# Designing a minibinder for a Sphingopyxis flavin reductase domain

The target is a flavin reductase domain-containing protein from Sphingopyxis, possibly one domain of it: MTNAVLPDAGDIAGALKLGLRRLAKAVVVVTAHRGDARAAMTATAVSELSLDPPSLLVCANRSASMFPLLKDGADFCVNILDGSHRAIADRCAGGAAGDARFAEGDWRQAANGGWVLGDAQASFACAFEQAHFYGTHGIFIGRVIDVRIAGEVGPLIYVDGAFRS

Its site combines small and polar residues with aromatic rings and positively charged lysines and arginines.

The starting binder has 65 residues: DDSFYKFLFIFDFDMPQSKEEITNAIEGLEEALEEHKNGEVQLSPQIVKEVKEFIEFLKKKLAKL

Backbone model:
């Protein structure tokens, strides 16, 4: 019996993209704010980090509309979308520009002064803690200062290039 | 849809649309390429190609506004 041969590192990025199609993910909208500026971005790269302090992280592409805000230390909110929020996900992924992304949905201000969706599965208001940059992306760590939970469990899912609910 | 995987959209789904958003996106991607050239960031040849293609796409989009 022989050990499997590991793939050549030169093909890994393409293989990663294919593999990540198999990873079912809850869809979120991240909102960021600083002063009067606000931005919204549909994403799946969110993770719990620590319970002490209570914290989350979000990964964002350097091309993301909110990246300049996050790079400058903006506070942010993570909104886990409900299965019925497909239209909001599309708007915040580029179906609308800038502040028009907030034109639909039950957007409310949160404890950090930011924007949460009142009928999200859950919303987390975060105070900015740290940023780390890696390749094409940044990792933004936030301390969770407020949690809202609403409705029955029924998150919007993204898998194999498609939204599922 | 698969359009989200074409231009580095594997973790976030944010196509820039306004002149300001597109300009900021180009600047962020050009910074990543410069950091790679300087040895501060390691990007594979495939990723460098995708970043350059996305910058060209964004420049064309900006020119139409």
């Amino acid at each position: 019996m022989t050990n499997a041969v590991l793939p050549d590192a030169g093909d890994i990025a393409g293989a990663l993209k294919l593999g990540l199609r198999r990873l079912a993910k809850a869809v979120v909208v991240v909102t960021a704010h600083r002063g009067d500026a606000r931005a919204a971005m549909t994403a799946t790269a969110v993770s719990e980090l620590s319970l002490d302090p209570p914290s989350l992280l979000v990964c964002a592409n350097r091309s993301a509309s909110m990246f300049p805000l996050l790079k400058d230390g903006a506070d942010f909110c993570v909104n886990i979308l409900d299965g019925s929020h497909r239209a909001i996900a599309d708007r915040c992924a580029g179906g609308a520009a800038g502040d028009a992304r907030f034109a639909e949905g039950d957007w409310r201000q949160a404890a950090n002064g930011g924007w949460v969706l009142g009928d999200a599965q859950a919303s987390f208001a975060c105070a900015f803690e740290q940023a780390h940059f890696y390749g094409t992306h940044g990792i933004f760590i936030g301390r969770v200062i407020d949690v809202r939970i609403a409705g029955e469990v029924g998150p919007l899912i993204y898998v194999d290039g498609a939204f599922r609910s | 849809d698969d359009s989200f995987y074409k231009f580095l959209f594997i973790f976030d789904f944010d196509m820039p649309q306004s002149k300001e958003e597109i300009t900021n996106a180009i600047e962020g991607l050009e910074e990543a390429l410069e950091e790679h050239k300087n040895g501060e960031v390691q990007l594979s040849p495939q990723i460098v190609k995708e970043v350059k293609e996305f910058i060209e796409f964004l420049k064309k989009k900006l020119a139409k506004l």

A binder loop, including Phe11 through Met15, lies along target Met41 to Ala45 and reaches Asn61, Ala93 and Arg101. The binder's first helix crosses target Arg62, Ser63 and Ser65. All structures and effects on binding here are computed estimates, not measurements.

## A25R and L29R

Is this variant predicted to bind worse than the starting design? Yes, worse. Binder Ala25 and Leu29, in the first helix, rest against target Ser63; the variant cannot be placed reliably. Long, charged arginines may crowd this face, so close to the target. The start remains the running best.

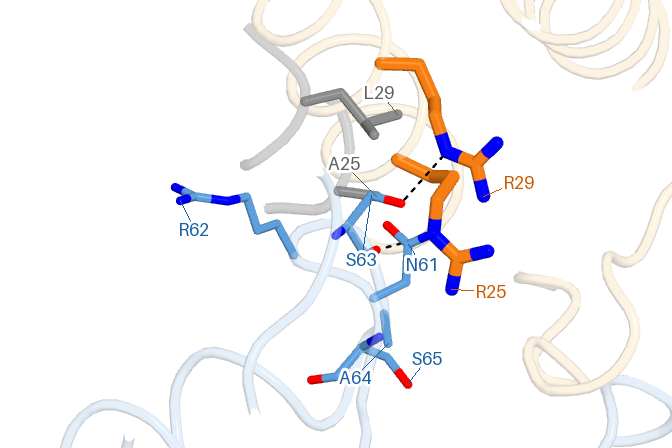
A25R and L29R near target Asn61 to Ser65, with old side chains gray, new ones orange and target residues blue. Here and below, any dashes link polar atoms that lie close in one sampled model; only those that persist from model to model count as bonds in the text.

## Y5F and E31L

Is this variant worth synthesizing for tighter binding? Probably not; predicted binding looks unchanged. Binder loop position 5 loses a faint touch on target Tyr158, and helical position 31 loses its salt bridge to target Lys71. Neither contact appears essential, and neither mutation is kept.

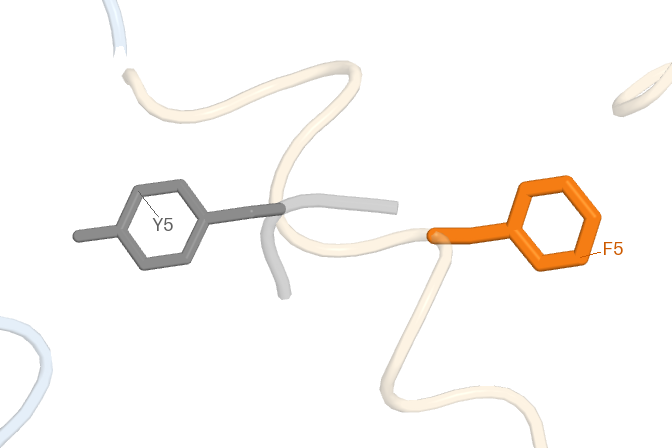
Y5F, with the old binder laid onto the new pose.

## P16L and F54Y

How do these mutations change predicted binding? They erode it. Binder Pro16 in the loop and Phe54 in the second helix both graze target Ser63, whereas the variant's placement is uncertain. Lost proline rigidity or the added hydroxyl might disturb the binder's shape.

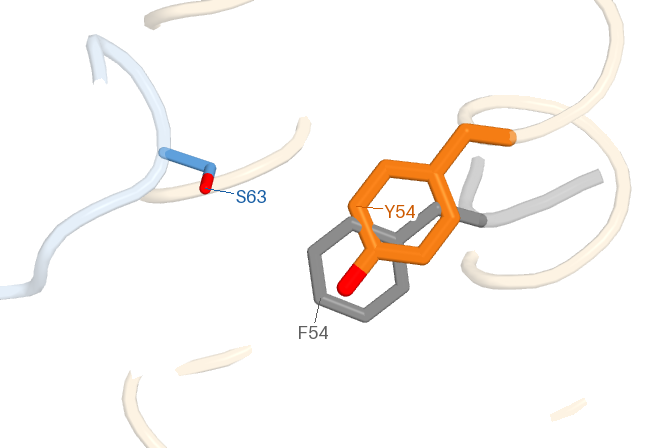
F54Y beside target Ser63.

## L8I and V41E

Is this variant expected to bind worse than the running best? No, they're comparable. Binder loop residue Val41 rests on target Gly135; glutamate instead hydrogen-bonds to that backbone, meets target Tyr134 and pairs with Arg62. Binder position 8 loses its backbone hydrogen bond to target Asn61, perhaps cancelling the gains. Neither mutation is kept.

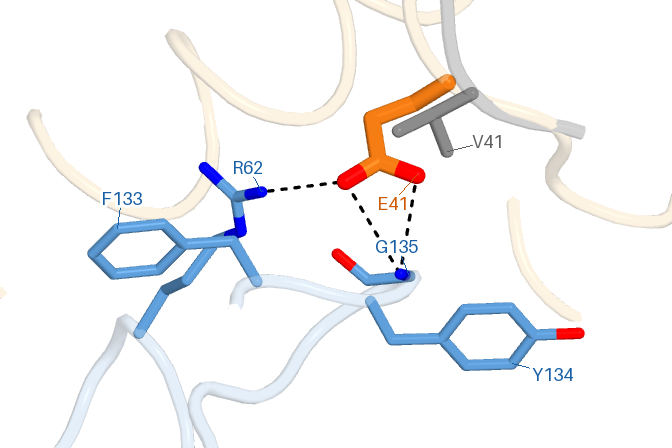
V41E with target Arg62, Tyr134 and Gly135.

## F11N and A25S

Is this variant worth making for tighter binding? Likely yes; it is predicted to bind better. In the binder loop, Asn11 still meets target Ala45 but gives up phenylalanine's packing against target Leu20 and His137 and its backbone bonds to Thr44 and Ala45. In the helix, Ser25 adds a hydrogen bond to the backbone of target Ser63. A small hydroxyl plausibly suits that spot, though either mutation could be responsible. Both carry forward.

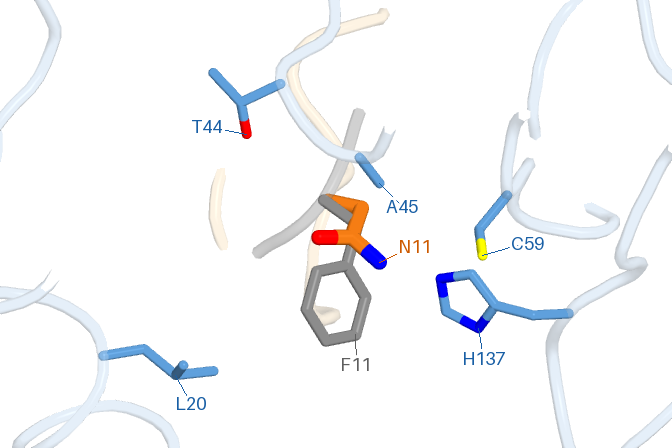
F11N among target Leu20, Thr44, Ala45 and His137.

## Y5F and F7L

What does this pair do to modelled binding? It boosts it. In the binder loop, Phe5 now brushes target Lys17, while position 7 shifts its light touch from Lys17 to target Ala13. Binder Lys6 and Leu8 gain backbone hydrogen bonds to target Lys17 and Asn61, respectively, as binder Phe9 loses packing on Asn61 and Thr136. The benefit may come from the loop resettling. Both mutations carry forward.

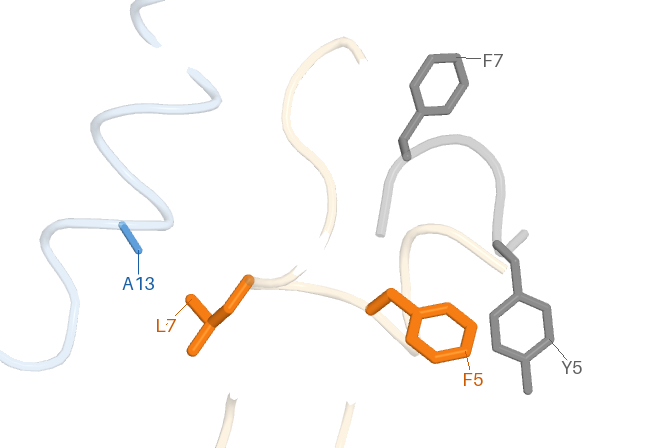
F7L and Y5F with target Ala13, the old binder laid onto the new pose.

## D14E and E35Y

Is predicted binding worse than for the running best? Yes, far worse. Binder loop residue Asp14 hydrogen-bonds to target Ser65 and pairs with Arg101, while helical Glu35 pairs with target Arg62 and Lys71. The variant has no dependable placement. Glutamate may be too long for position 14, and tyrosine removes a complementary charge.

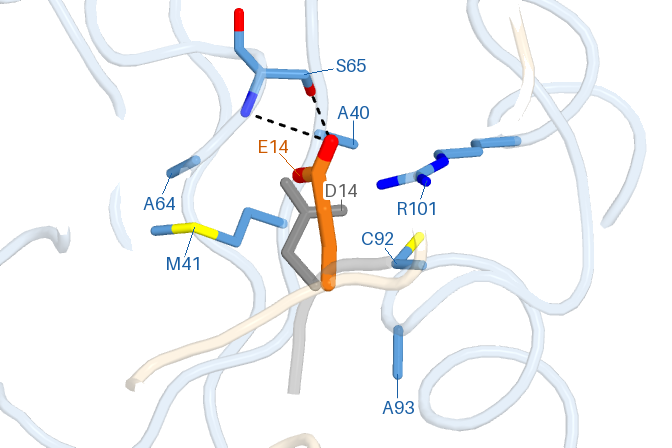
D14E among target Met41, Ser65 and Arg101.

## D12A

Does D12A merit synthesis if tighter binding is the goal? No, it is predicted to bind worse. Binder loop residue Asp12 lies against target Asn61 and hydrogen-bonds to it. Alanine makes no lasting contact, suggesting that this polar interaction matters.

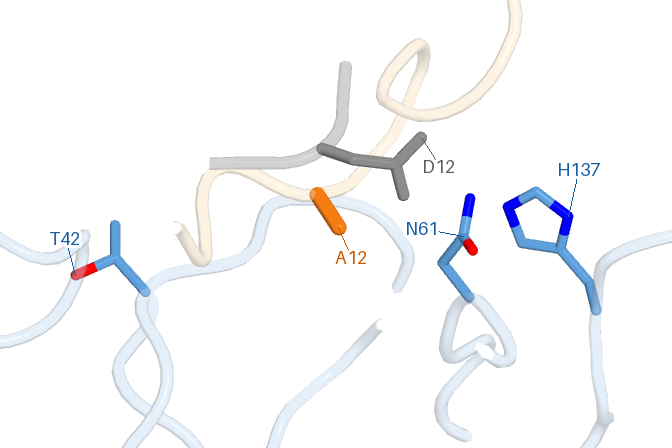
D12A with target Thr42, Asn61 and His137.

## F13Y and E31N

How does computed binding respond to this pair? It falls sharply. Binder loop residue Tyr13 retains phenylalanine's packing on target Thr42 to Thr44 and Tyr158 and gains a backbone bond to Thr42, but loses target Phe163. Helical Asn31 forfeits the salt bridge to target Lys71. That loss appears tolerable in the E31L trial, so the tyrosine hydroxyl is a suspect, though its effect is not isolated.

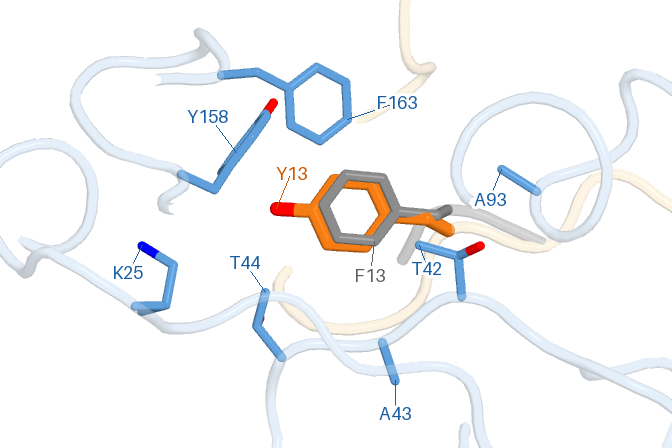
F13Y among target Thr42, Tyr158 and Phe163.

## K6R and F9K

Does this variant trail the running best in predicted binding? Yes, it does. Both binder loop positions keep their backbone hydrogen bonds to target Lys17, and Arg6 adds a salt bridge to target Asp11. These contacts don't explain the decline, though exchanging a ring for a positive charge near Lys17 could be costly.

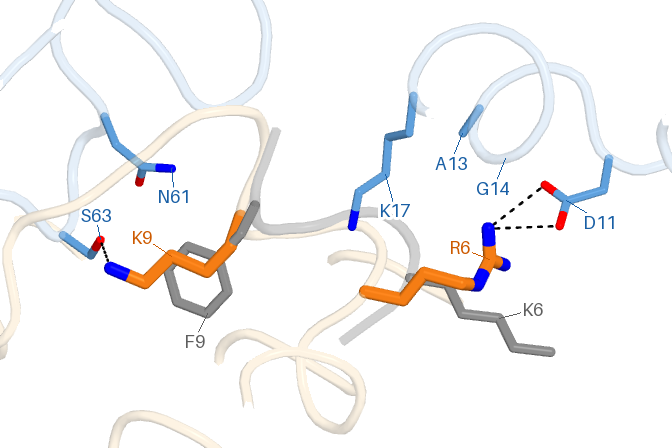
K6R and F9K with target Asp11, Lys17 and Asn61.

## F9Y and D12L

Is this pair worth synthesizing to tighten binding? No, predicted binding is far worse. In the binder loop, position 9 trades its backbone bond to target Lys17 for packing on target Asn61. Nonpolar Leu12 only grazes Asn61 and cannot supply aspartate's hydrogen bond. That loss echoes D12A, but both mutations may contribute.

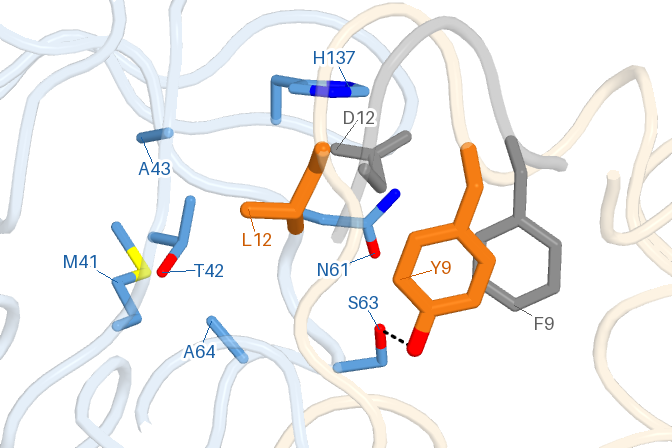
F9Y and D12L near target Asn61, Ser63 and His137.

## D12S

What does D12S do to expected binding? It weakens it. Binder Ser12 settles on target Ala43 instead of bonding to Asn61, and despite gains elsewhere in the loop, binder Phe13 loses target Phe163. Polarity alone seems insufficient; aspartate's reach or charge probably matters.

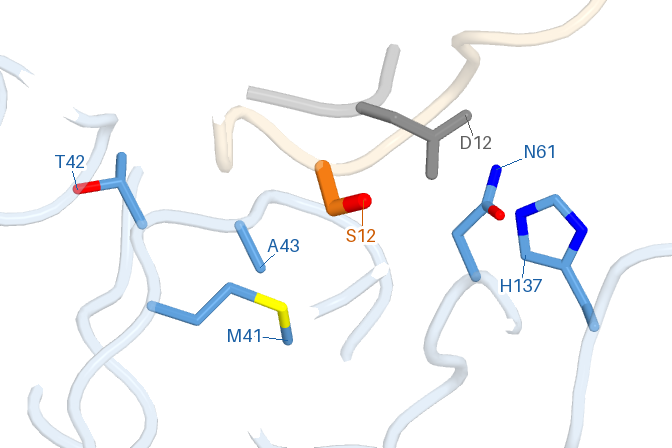
D12S with target Ala43, Asn61 and His137.

## F9N and E21Y

Is this variant modelled as a weaker binder than the running best? Yes, much weaker. Binder Glu21, in the first helix, meets target Ser65, hydrogen-bonds to the Gly98 backbone and pairs with Arg101; binder Phe9 bonds through its backbone to target Lys17. The variant cannot be positioned with confidence. Losing the acid, the loop's ring or both may be responsible.

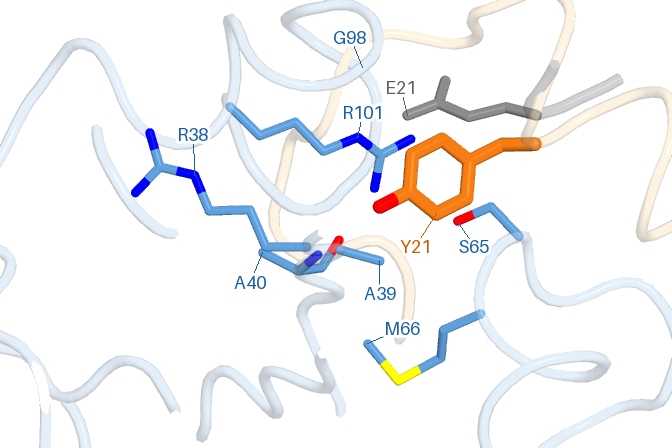
E21Y near target Ser65, Gly98 and Arg101, the variant laid onto the earlier pose.

## A32W

Is A32W worth making for a tighter binder? Likely yes; predicted binding improves. Binder Ala32, in the first helix, contacts only target Arg62. Tryptophan keeps that contact and extends to target Gly135 and Thr136, so its broad ring probably covers surface that a methyl group cannot reach. Binder Ser25 also gains a hydrogen bond to the target Ser65 backbone as binder Asn24 loses its own. A32W carries forward.

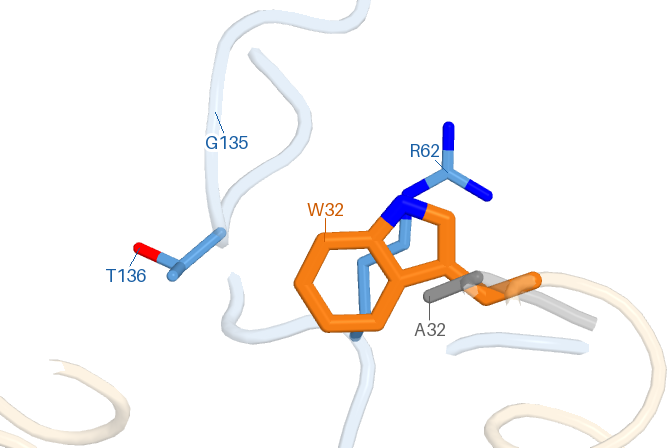
A32W with target Arg62, Gly135 and Thr136.

## K6E

How does K6E alter predicted binding? It erodes it severely. Binder loop position 6 swaps its backbone hydrogen bond to target Lys17 for a salt bridge, which looks attractive in isolation. However, binder Asp12 shifts its hydrogen bond to the backbone of target Asn61, and its neighbours make new backbone bonds. The loop may settle less favorably, though the contacts give no clear cause.

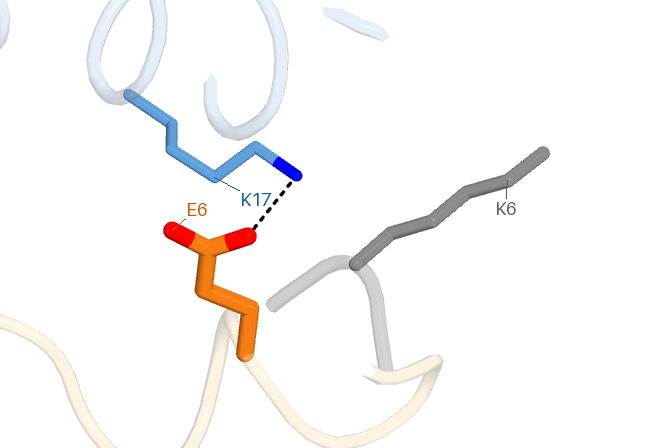
K6E beside target Lys17, the old binder laid onto the new pose.

## F9Q and M15V

Is this variant predicted to bind worse than the running best? Yes, by a wide margin. Binder Val15 preserves methionine's backbone bonds to target Ala93 and Arg101, and binder Gln9 still skims target Asn61 and Ser63, so local contacts explain little. Binder Asp12 again switches to the Asn61 backbone. Valine's branching or the missing ring might reshape the loop.

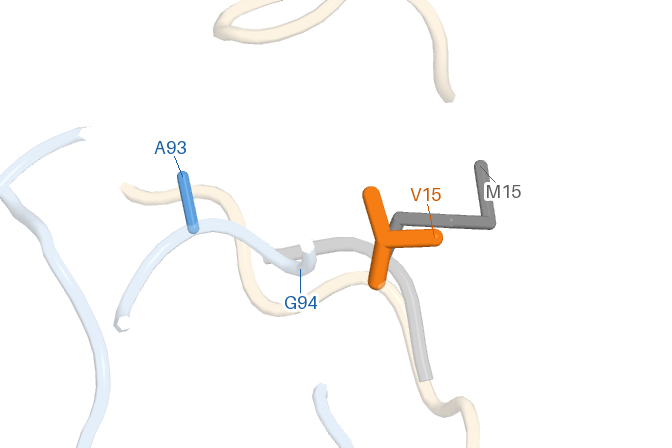
M15V beside target Ala93 and Gly94.

## L7P and E35S

Would this variant be worth synthesizing for stronger binding? No, it is expected to bind far worse. Helical Ser35 lacks glutamate's salt bridges to target Arg62 and Lys71. In the binder loop, Pro7 gains a backbone bond to target Lys17, but Leu8 loses its bond to target Asn61. Lost charge pairing and a constrained backbone are both plausible causes.

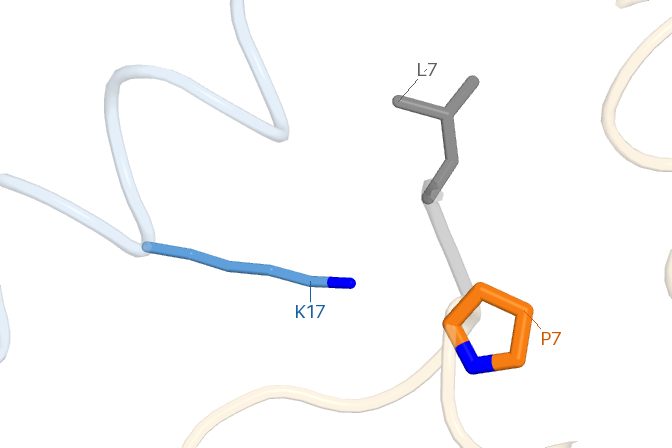
L7P beside target Lys17, the old binder laid onto the new pose.

## F13K and L29E

What happens to modelled binding with this pair? It drops steeply. Binder loop residue Phe13 nestles against target Thr42 to Thr44, Tyr158 and Phe163, and helical Leu29 covers target Ser63. No trustworthy pose emerges for the variant, perhaps because burying charges at these packing positions is costly.

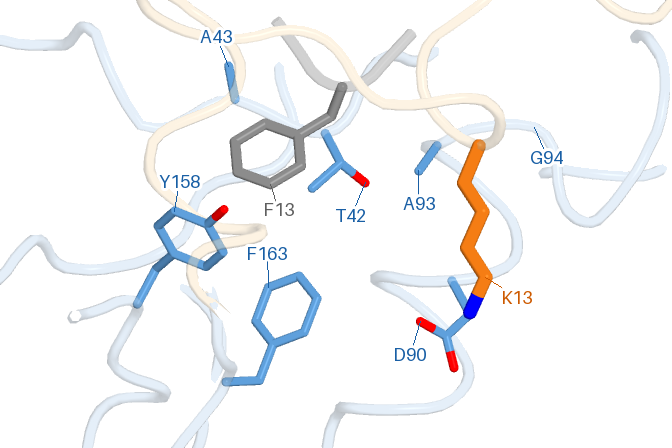
F13K near target Thr42, Tyr158 and Phe163, the variant laid onto the earlier pose.

## F9L

Is F9L computed to bind worse than the running best? Yes, far worse. Binder Phe9 only brushes target Lys17, Asn61 and Ser63, and leucine still brushes Asn61 and Ser63, so contacts don't explain the drop. Every variant replacing Phe9 fares worse, hinting that its ring supports the loop's shape.

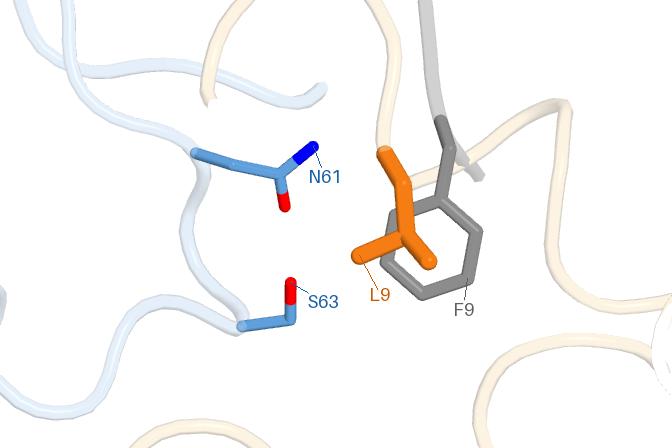
F9L beside target Asn61 and Ser63.

## What this target wants from a binder

The best design carries Y5F, F7L, F11N, A25S and A32W. It is predicted to bind far better than the start, with a confidently modelled interface.

Its sequence is: DDSFFKLLFINDFDMPQSKEEITNSIEGLEEWLEEHKNGEVQLSPQIVKEVKEFIEFLKKKLAKL

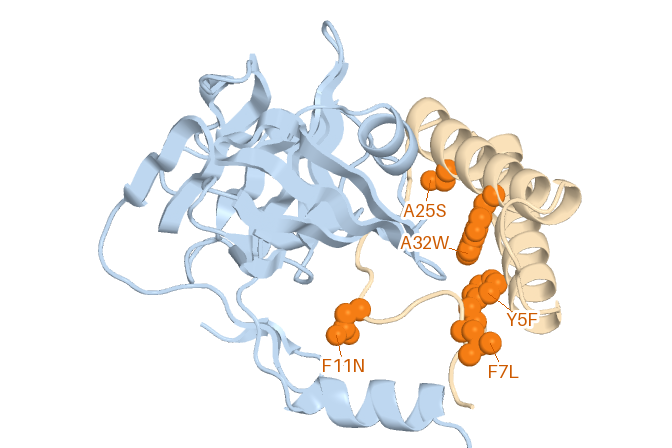
The final complex, with the target pale blue, the binder pale orange and side chains that differ from the start as orange spheres.

In the binder loop, the predictions favor Asp12 for hydrogen bonding to target Asn61, along with Lys6 and Phe9, whose value exceeds what their contacts suggest. Evidence from paired mutations also supports keeping binder Phe13 against target Tyr158 and Phe163, and the short acid Asp14 at target Ser65 and Arg101.

Along the binder's first helix, they favor a large aromatic at position 32, reaching target Gly135 and Thr136. Less directly, they support a small residue such as serine at 25 and leucine at 29, both over target Ser63, with glutamate at 21 facing target Arg101 and at 35 facing target Arg62 and Lys71.

The predictions argue against replacing binder Asp12 or Phe9, reversing the charge at position 6, or putting charges at packing positions 13, 25 and 29. An added salt bridge alone is no assurance of better predicted binding.